# Editing an antibody against tumor protein 63

An aspartate in a helix of tumor protein 63 (p63) sits at the centre of this site, where loops from both chains of an antibody Fv converge on it.

Target sequence: GSYPTDCSIVSFLARLGCSSCLDYFTTQGLTTIYQIEHYSMDDLASLKIPEQFRHAIWKGILDHRQLHEFSSPSHLLRTPSS

Starting antibody: VH: EVQLQQSGPELVKPGASVKVSCKASGYTFTDYKIYWVKQNHGESLEWIAYIRTYRGVPFYNQKFQGKATVTLDKSSSTAFMHLNSLTSEDSAVYYCARRDDGIFFWGQGTLVTVSA VL: QAVVTQESALTTSPGETVTLTCRSSTGAVTTDNYANWVQEKPDHLFSGLIGVENNRAPGVPARFSGSLTGDKAVLTITGAQTEDEAIYFCALDYTDGTVFGGGTKLTVL

The two are predicted to dock like this:
């Protein structure tokens, strides 16, 4: 689509400073951001991602969603809230 | 405050269908999955399905595939569960719930009674 | 399909410590099962109590705690009170979904 050419989980985590979390995703067969774009915070906890990284990864997912919505004229996405 | 408001009780005949609604408020609807749970005869709980709310992606208990269909409407922050081809064994209280770090917040339940 | 087993009923007294257990038919309960606990009070009032990493829901008293002990998940109520009389369900996640235990009816005399 209109995303950068590298949509891998590796690149996603690198951009977030969360490369140490890669194994939590790959052990579940998760290799692209498209596979996790609909995940909830509960899903991130279920992957046993350490708490200190979960918020950054969640924000990364929200940013990905916002870029997707901007590139496709459609429904307005709301900003994250605590 | 988090609220999950379910539609009212249903009394239907065998073979009919029902659609139960679950309206969410007090939180960001697309941040959390909605689970659907059956309480059999006021005792045991069975997980039916959940739906990831960002794109409406469901995941079903194999036992309920073909029986239950879960959907949503993001604009109204509402999740739905459709039960088809009802029999007396489908008579139960049905709950929606939001799960956050393993903690369920429950709707008030919807009684479905299937009677000839 | 996995079966999650809990004591059917337990009786305790105010002030006592009581433990409720949750076992999996597939083997030991581990952190992969995402064990969590739900309370059903009279009037079909369901409340989440304990989530992952022993996370208590807002408003849940500190006397409630969760743990993994041996092969099972355990809910401990330290200093049980009369209002703790309820049915307690555990839920375990598996790759093919979530399974609830049969529930433990706790009586506080």
């Amino acid at each position: 689509g209109s995303y950068p050419t590298d949509c891998s989980i590796v690149s996603f985590l690198a951009r977030l400073g969360c490369s140490s979390c890669l194994d939590y995703f790959t052990t579940q067969g998760l290799t692209t951001i498209y596979q996790i774009e609909h995940y909830s915070m509960d899903d991130l906890a279920s992957l046993k991602i350490p708490e200190q990284f979960r918020h950054a990864i969640w924000k990364g997912i929200l940013d990905h969603r916002q870029l997707h919505e901007f590139s496709s004229p459609s429904h307005l996405l709301r900003t994250p809230s605590s | 405050e988090v609220q999950l408001q379910q539609s009212g009780p249903e009394l239907v005949k065998p073979g009919a269908s029902v659609k139960v609604s679950c309206k969410a408020s007090g939180y960001t609807f697309t941040d959390y999955k909605i689970y659907w749970v059956k309480q059999n005869h006021g005792e045991s709980l069975e997980w039916i399905a959940y739906i990831r709310t960002y794109r409406g992606v469901p995941f079903y208990n194999q036992k309920f595939q073909g029986k239950a269909t879960v959907t949503l409407d993001k604009s109204s922050s509402t999740a739905f569960m459709h039960l088809n081809s009802l029999t007396s064994e489908d008579s139960a209280v049905y709950y929606c719930a939001r799960r956050d770090d393993g903690i369920f917040f429950w709707g008030q339940g919807t009684l479905v009674t299937v009677s000839a | 399909q996995a079966v999650v087993t809990q004591e059917s009923a337990l009786t305790t007294s105010p002030g006592e410590t009581v433990t409720l257990t949750c076992r999996s038919s597939t083997g030991a309960v581990t952190t992969d099962n995402y064990a969590n606990w739900v309370q059903e009070k009279p009037d079909h009032l369901f409340s989440g109590l304990i989530g992952v990493e022993n996370n208590r829901a807002p408003g849940v008293p500190a006397r409630f705690s969760g743990s993994l002990t041996g092969d099972k998940a355990v809910l401990t109520i330290t200093g049980a009170q009369t209002e703790d009389e309820a049915i307690y369900f555990c839920a375990l996640d598996y790759t093919d979904g979530t399974v609830f235990g049969g529930g433990t009816k706790l009586t506080v005399l």

Every structure and binding verdict here comes from computation rather than experiment. Numbering is sequential along each chain, with no antibody scheme applied. Antibody residues are marked heavy or light, and unmarked ones belong to the target.

That aspartate is Asp42. At the start it pairs with heavy Lys33 and heavy Arg99, while its neighbour Asp43 pairs with heavy Lys33 and heavy Arg52. Each mutant is compared with its parent, the best design so far.

## Heavy Asp101 to Asn

This edit is flagged as possibly neutral for predicted affinity. In CDR-H3, the amide removes a negative charge from beside Asp42 and keeps the backbone hydrogen bond to it. Contacts also appear elsewhere, with Met41 and Glu69, but they bring no clear benefit, and the parent stays.

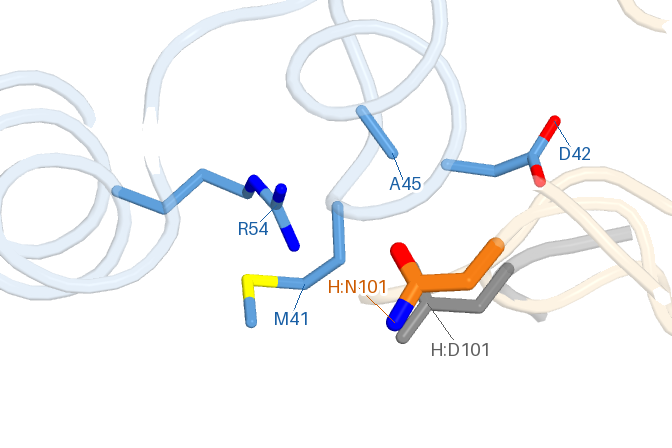
Heavy Asp101 to Asn, with the old side chain gray, the new one orange, and target Met41, Asp42, Ala45 and Arg54 blue. The close-ups each come from a single predicted structure, whose polar contacts are dashed; a bond that most other predictions lack is treated as absent in the text.

## Light Val52 to Ile

This mutant is predicted to bind about as well as the parent. The CDR-L2 side chain goes from grazing Ala45 to grazing Ser46, while light Tyr34 trades its Asp42 contacts for ones with Ser46 and Lys48. The exchange seems even, and the edit is set aside.

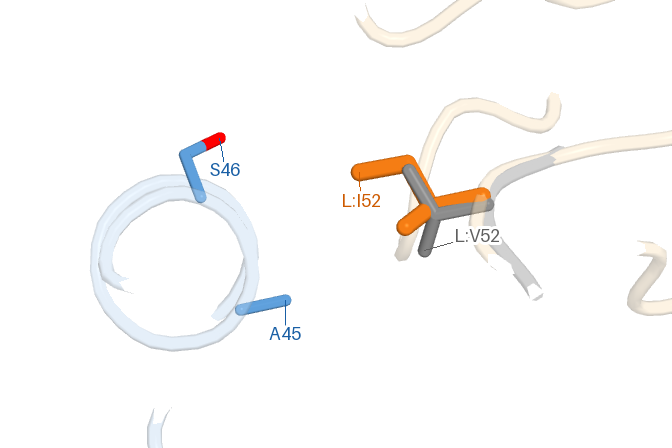
Light Val52 to Ile beside target Ala45 and Ser46.

## Heavy Asp31 to Ser, Tyr54 to Leu, Arg55 to Phe and Arg99 to His

Together these edits are a predicted setback. In the parent, heavy Asp31 lies against Trp58, and heavy Tyr54 against Glu37, His38 and Arg65. Heavy Arg55 and heavy Arg99 form salt bridges to Glu37 and Asp42, respectively. The mutant cannot be placed reliably, so lost charge pairing is only a plausible cause. The parent stays.

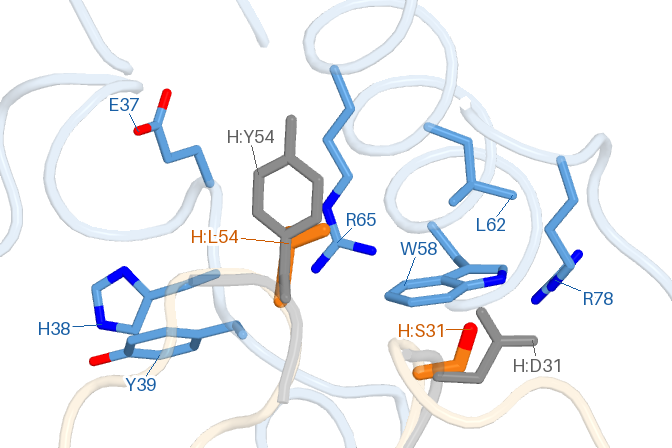
Heavy Tyr54 to Leu and Asp31 to Ser, laid onto the parent's pose near target Glu37, His38, Trp58 and Arg65.

## Light Tyr34 to Leu

The prediction flags a possible affinity gain here. The CDR-L1 tyrosine hydrogen-bonds to Asp42 and rests against Asp42, Ala45 and Ser46, whereas leucine keeps only the packing with Ala45 and Ser46. No new contact explains the gain, though a smaller nonpolar side chain may sit more comfortably against these small helical residues. This mutant becomes the parent.

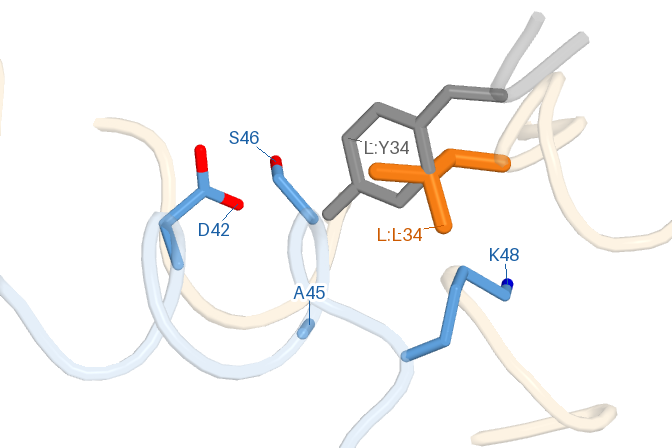
Light Tyr34 to Leu beside target Asp42, Ala45, Ser46 and Lys48.

## Heavy Arg99 to Tyr

This mutant is predicted to be a much weaker binder than its parent. The CDR-H3 arginine lies against Asp42 and forms a salt bridge with it, and the tyrosine version has no dependable pose. Since the edit stands alone, it suggests that a rigid, neutral ring cannot replace a positive charge at this carboxylate. The arginine is kept.

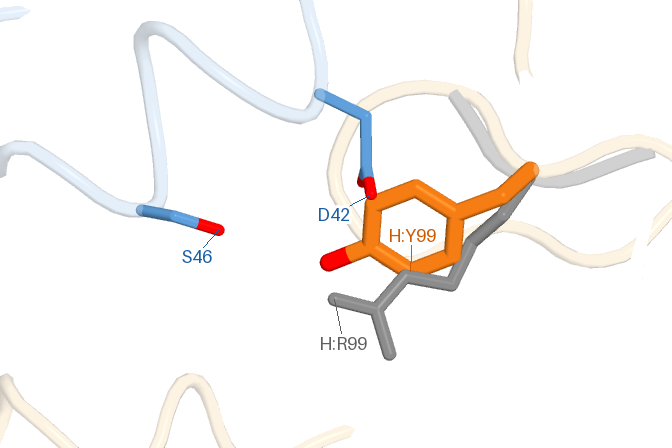
Heavy Arg99 to Tyr, laid onto the parent's pose near target Asp42 and Ser46.

## Heavy Arg52 to Lys, Thr53 to Pro and Val57 to Ile, with light Leu34 to Asn

The computed verdict on this set is a setback. In the parent's CDR-H2, heavy Arg52 touches His38 and Tyr39 and pairs with Asp43, heavy Val57 meets His38, and heavy Thr53 makes no lasting contact. Light Leu34 covers Ala45 and Ser46. The mutant's placement is uncertain. Lysine's shorter reach, a loop constrained by proline or the polar asparagine could each contribute, and none is carried forward.

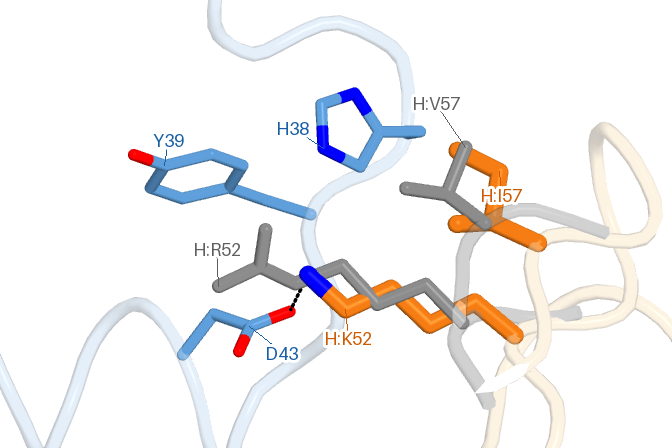
Heavy Arg52 to Lys and Val57 to Ile near target His38, Tyr39 and Asp43.

## Heavy Tyr32 to Leu, Arg52 to Gly, Arg99 to Gly and Asp101 to Glu

These edits are flagged for a possible large loss of predicted affinity. The glycines delete the side chains that pair with Asp43 and Asp42. In this parent, heavy Tyr32 only brushes Ser40, while heavy Asp101 bonds to Asp42 through the backbone and pairs with Arg54. No trustworthy pose emerges, but stripping positive charge from the aspartate pair is the likeliest cause. The parent stands.

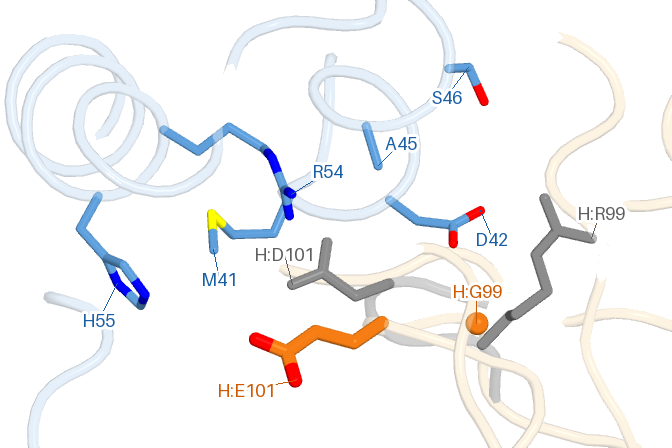
Heavy Asp101 to Glu and Arg99 to Gly, laid onto the parent's pose near target Met41, Asp42 and Arg54.

## Heavy Lys33 to Arg

This mutant is predicted to be a much stronger binder than its parent. The CDR-H1 lysine forms salt bridges with Asp42 and Asp43, whereas arginine leans on Asp42 and bridges to Asp43. Around it, heavy Asp31 reaches Leu62, heavy Tyr32 meets Trp58, and heavy Arg55 hydrogen-bonds to the backbone of target Tyr34. Heavy Val57 lets go of His38, and light Leu34 of Ser46.

The charge is unchanged, so the benefit probably comes from shape: the longer side chain, with its flat guanidinium, may let the heavy loops settle better. This mutant becomes the parent.

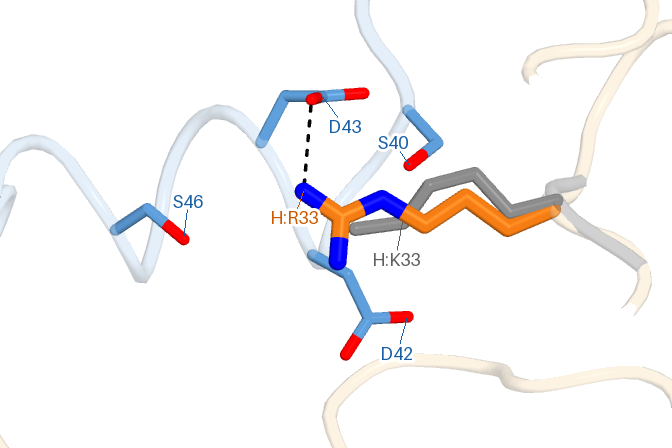
Heavy Lys33 to Arg, with the old binder laid onto the new pose, near target Ser40, Asp42, Asp43 and Ser46.

## Heavy Arg33 to Ala, Tyr54 to His and Asp101 to Asn, with light Asn55 to Lys

This combination amounts to a large predicted setback. Alanine cannot reproduce the hold of heavy Arg33 on Asp42 and Asp43, and histidine offers a smaller ring to Glu37, His38 and Arg65. Heavy Asp101 gives up the charge that pairs with Arg54, while light Asn55 has no stable contact to lose. Without a reliable pose, the missing arginine is only the leading suspect. The parent stays.

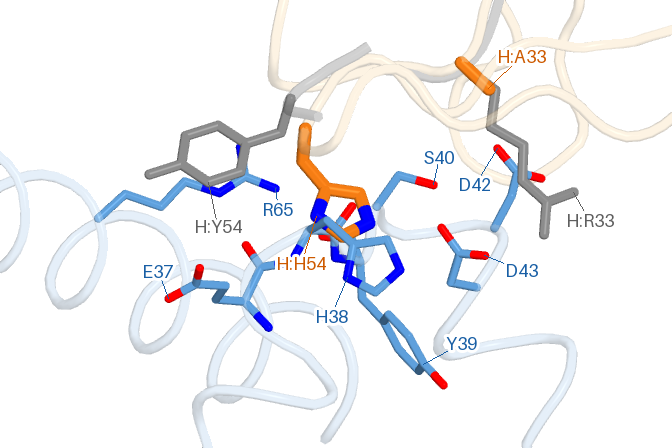
Heavy Tyr54 to His and Arg33 to Ala, laid onto the parent's pose near target Glu37, His38, Asp42, Asp43 and Arg65.

## Heavy Arg33 to Ala, Arg52 to Leu and Asp101 to Asn, with light Asp32 to His

The prediction flags a possible large affinity loss. Both arginines that pair with Asp43 are gone, as are the acids that pair with Arg54 and, from CDR-L1, with Lys48. The mutant finds no convincing position, plausibly because so much charge complementarity disappears at once, and it is dropped.

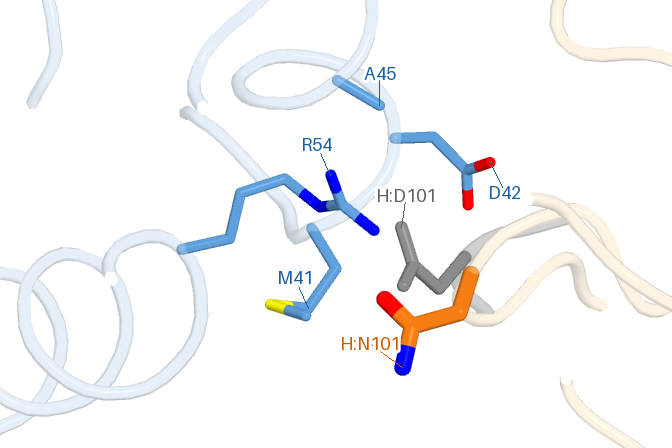
Heavy Asp101 to Asn, laid onto the parent's pose near target Met41, Asp42, Ala45 and Arg54.

## Light Asn55 to Lys

This mutant is expected to bind about as effectively as the parent. The CDR-L2 asparagine makes no persistent contact, whereas lysine reaches Glu51 and forms a salt bridge. An ion pair at the rim may barely repay the cost of shedding water and ordering a flexible side chain. The edit is not kept.

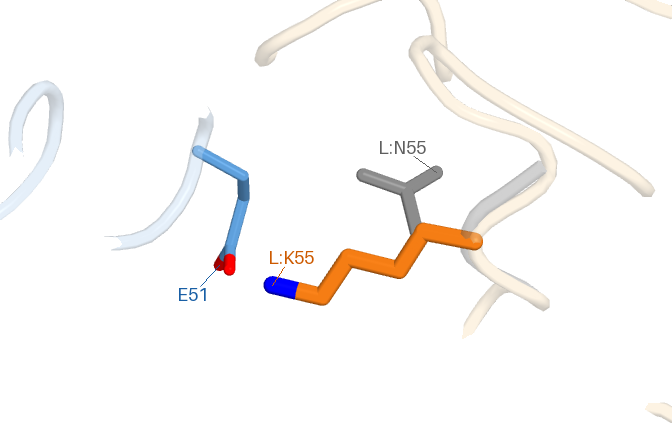
Light Asn55 to Lys beside target Glu51.

## Heavy Arg33 to Lys, Arg52 to Lys, Tyr54 to Phe and Asp101 to Asn

These edits add up to a large predicted setback. Heavy Lys33 still pairs with Asp43 but leaves Asp42, and heavy Lys52 keeps His38 but loses Asp43. Heavy Phe54 trades His38 for Glu69, and heavy Asn101 loses the bridge to Arg54. The pose shifts, and heavy Asp31 parts from Trp58 and Arg65. No single edit can be blamed, but the result fits the idea that arginine's geometry matters beyond its charge. The parent stays.

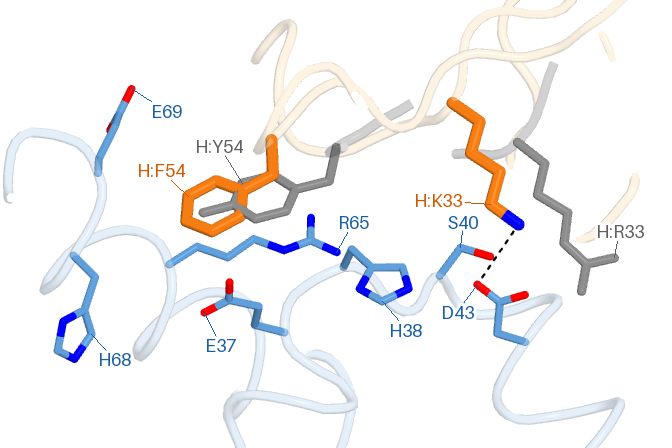
Heavy Tyr54 to Phe and Arg33 to Lys near target Glu37, His38, Asp43, Arg65 and Glu69.

## Heavy Arg52 to Phe, Tyr54 to Arg and Asp101 to Asn, with light Asp32 to His

This set is flagged for a possible large drop in computed affinity. It removes charged partners of Asp43, Arg54 and Lys48, and it replaces the ring lying against Arg65 with another positive charge. Lost pairing and new repulsion could both matter, but the pose is too uncertain to tell. The parent is retained.

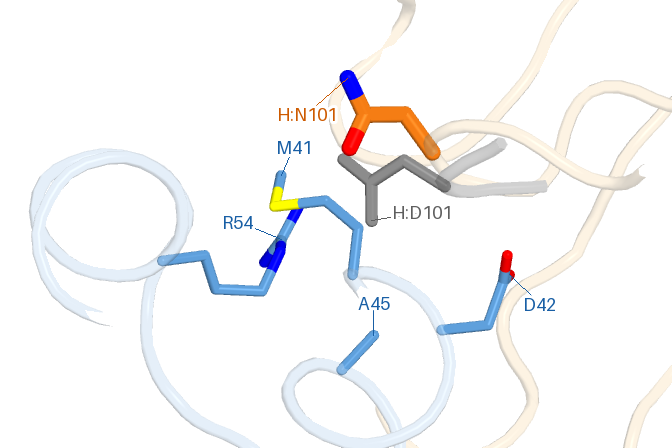
Heavy Asp101 to Asn, overlaid on the parent's pose beside target Met41, Asp42, Ala45 and Arg54.

## Heavy Val57 to Ile and Asp101 to Asn, with light Val52 to Ile and Asp96 to Val

This mutant is predicted to be a stronger binder than its parent. Heavy Ile57 reaches His38, which the valine no longer touches steadily. Heavy Asn101 keeps the backbone bond to Asp42 and sheds the like charge, at the cost of contacts with Met41 and Arg54. Light Ile52 only skims Asp42, Ala45 and Arg54, where valine rests on Ala45. Light position 96, in CDR-L3, has no lasting contact either way.

Elsewhere, heavy Arg33 gains a hydrogen bond to Ser46, and heavy Arg52 one to His38. Heavy Asn101 and light Ile52 are each neutral alone in the starting design, so the gain may come from the other edits or from the combination. All four are carried forward.

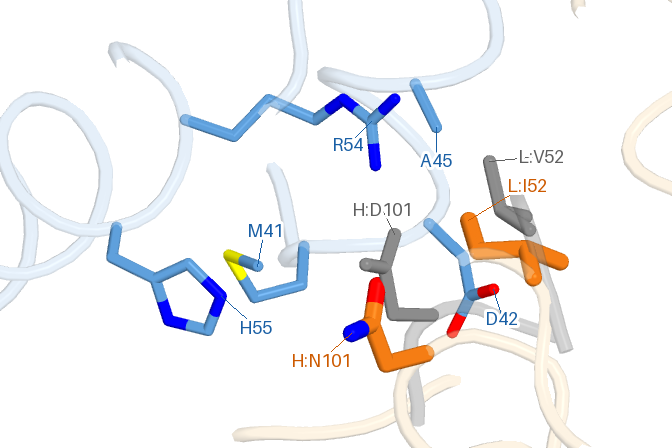
Heavy Asp101 to Asn and light Val52 to Ile near target Met41, Asp42, Ala45 and Arg54.

## Heavy Tyr50 to Arg

The computed verdict is a large setback. The CDR-H2 tyrosine only brushes Asp43, and arginine finds no stable partner on the target. Meanwhile heavy Arg33 loses Ser46 and heavy Arg52 loses Tyr39. Another positive charge may crowd or repel the arginines already in place. The tyrosine stays.

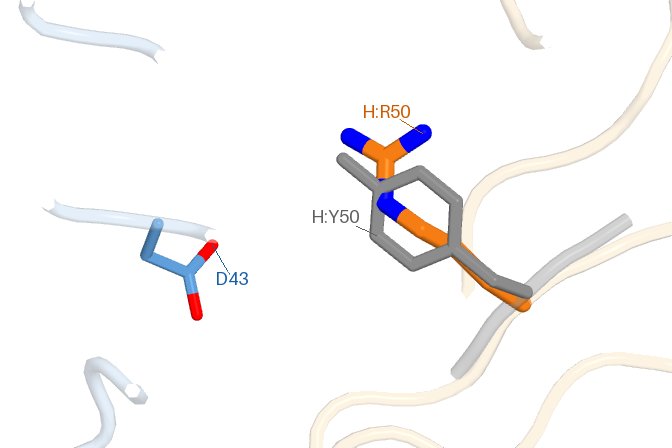
Heavy Tyr50 to Arg beside target Asp43.

## Heavy Asn101 to Phe

The prediction flags a possible large loss of affinity. Phenylalanine keeps the backbone bond to Asp42 and adds packing against Met41, His55 and Trp58, so the contacts do not explain the result. The bulky ring may strain a loop that accommodates aspartate or asparagine. The edit is dropped.

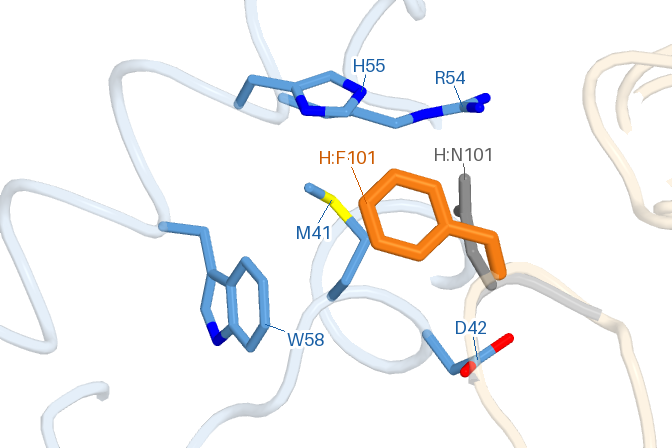
Heavy Asn101 to Phe near target Met41, Asp42, His55 and Trp58.

## Heavy Tyr54 to Ser

This mutant is predicted to bind much more weakly than its parent. The CDR-H2 tyrosine spans Glu37, His38 and Arg65 and hydrogen-bonds to Glu69, whereas serine reaches only His38. Heavy Arg52 also loses its hydrogen bond to His38 and its packing with Tyr39, suggesting that the ring both covers the target and steadies its neighbour. The parent stays.

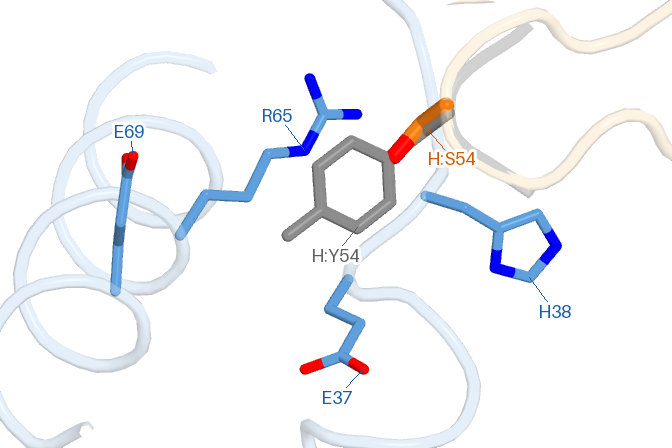
Heavy Tyr54 to Ser near target Glu37, His38, Arg65 and Glu69.

## The final design and what p63 wants

The best design carries heavy Arg33, Ile57 and Asn101 with light Leu34, Ile52 and Val96. It is predicted to bind far better than the start, and its interface is modelled with confidence.

Final antibody: VH: EVQLQQSGPELVKPGASVKVSCKASGYTFTDYRIYWVKQNHGESLEWIAYIRTYRGIPFYNQKFQGKATVTLDKSSSTAFMHLNSLTSEDSAVYYCARRDNGIFFWGQGTLVTVSA VL: QAVVTQESALTTSPGETVTLTCRSSTGAVTTDNLANWVQEKPDHLFSGLIGIENNRAPGVPARFSGSLTGDKAVLTITGAQTEDEAIYFCALDYTVGTVFGGGTKLTVL

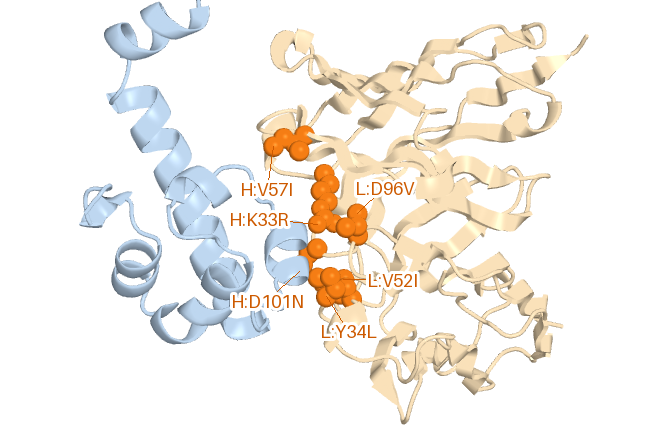
The whole final complex, with the target pale blue, the binder pale orange, and side chains that differ from the start as orange spheres.

The predictions favor arginines around Asp42 and Asp43, at heavy positions 33, 52 and 99. Single edits support heavy Arg33 and heavy Arg99, while the case for heavy Arg52 rests on its contacts and on combined edits. Beside them, the models favor tyrosine at heavy 54 across Glu37, His38 and Arg65, a compact polar residue at heavy 101, and leucine over tyrosine at light 34, against Ala45. Salt bridges from heavy Arg55 to Glu37, light Asp32 to Lys48 and light Glu53 to Arg54 persist, though none is tested alone.

The predictions argue against removing or shortening the central arginines, adding another at heavy 50, shrinking heavy Tyr54, or putting a bulky ring at heavy 101. What they reward is positive charge of the right reach and shape at the aspartate pair, with close packing around it.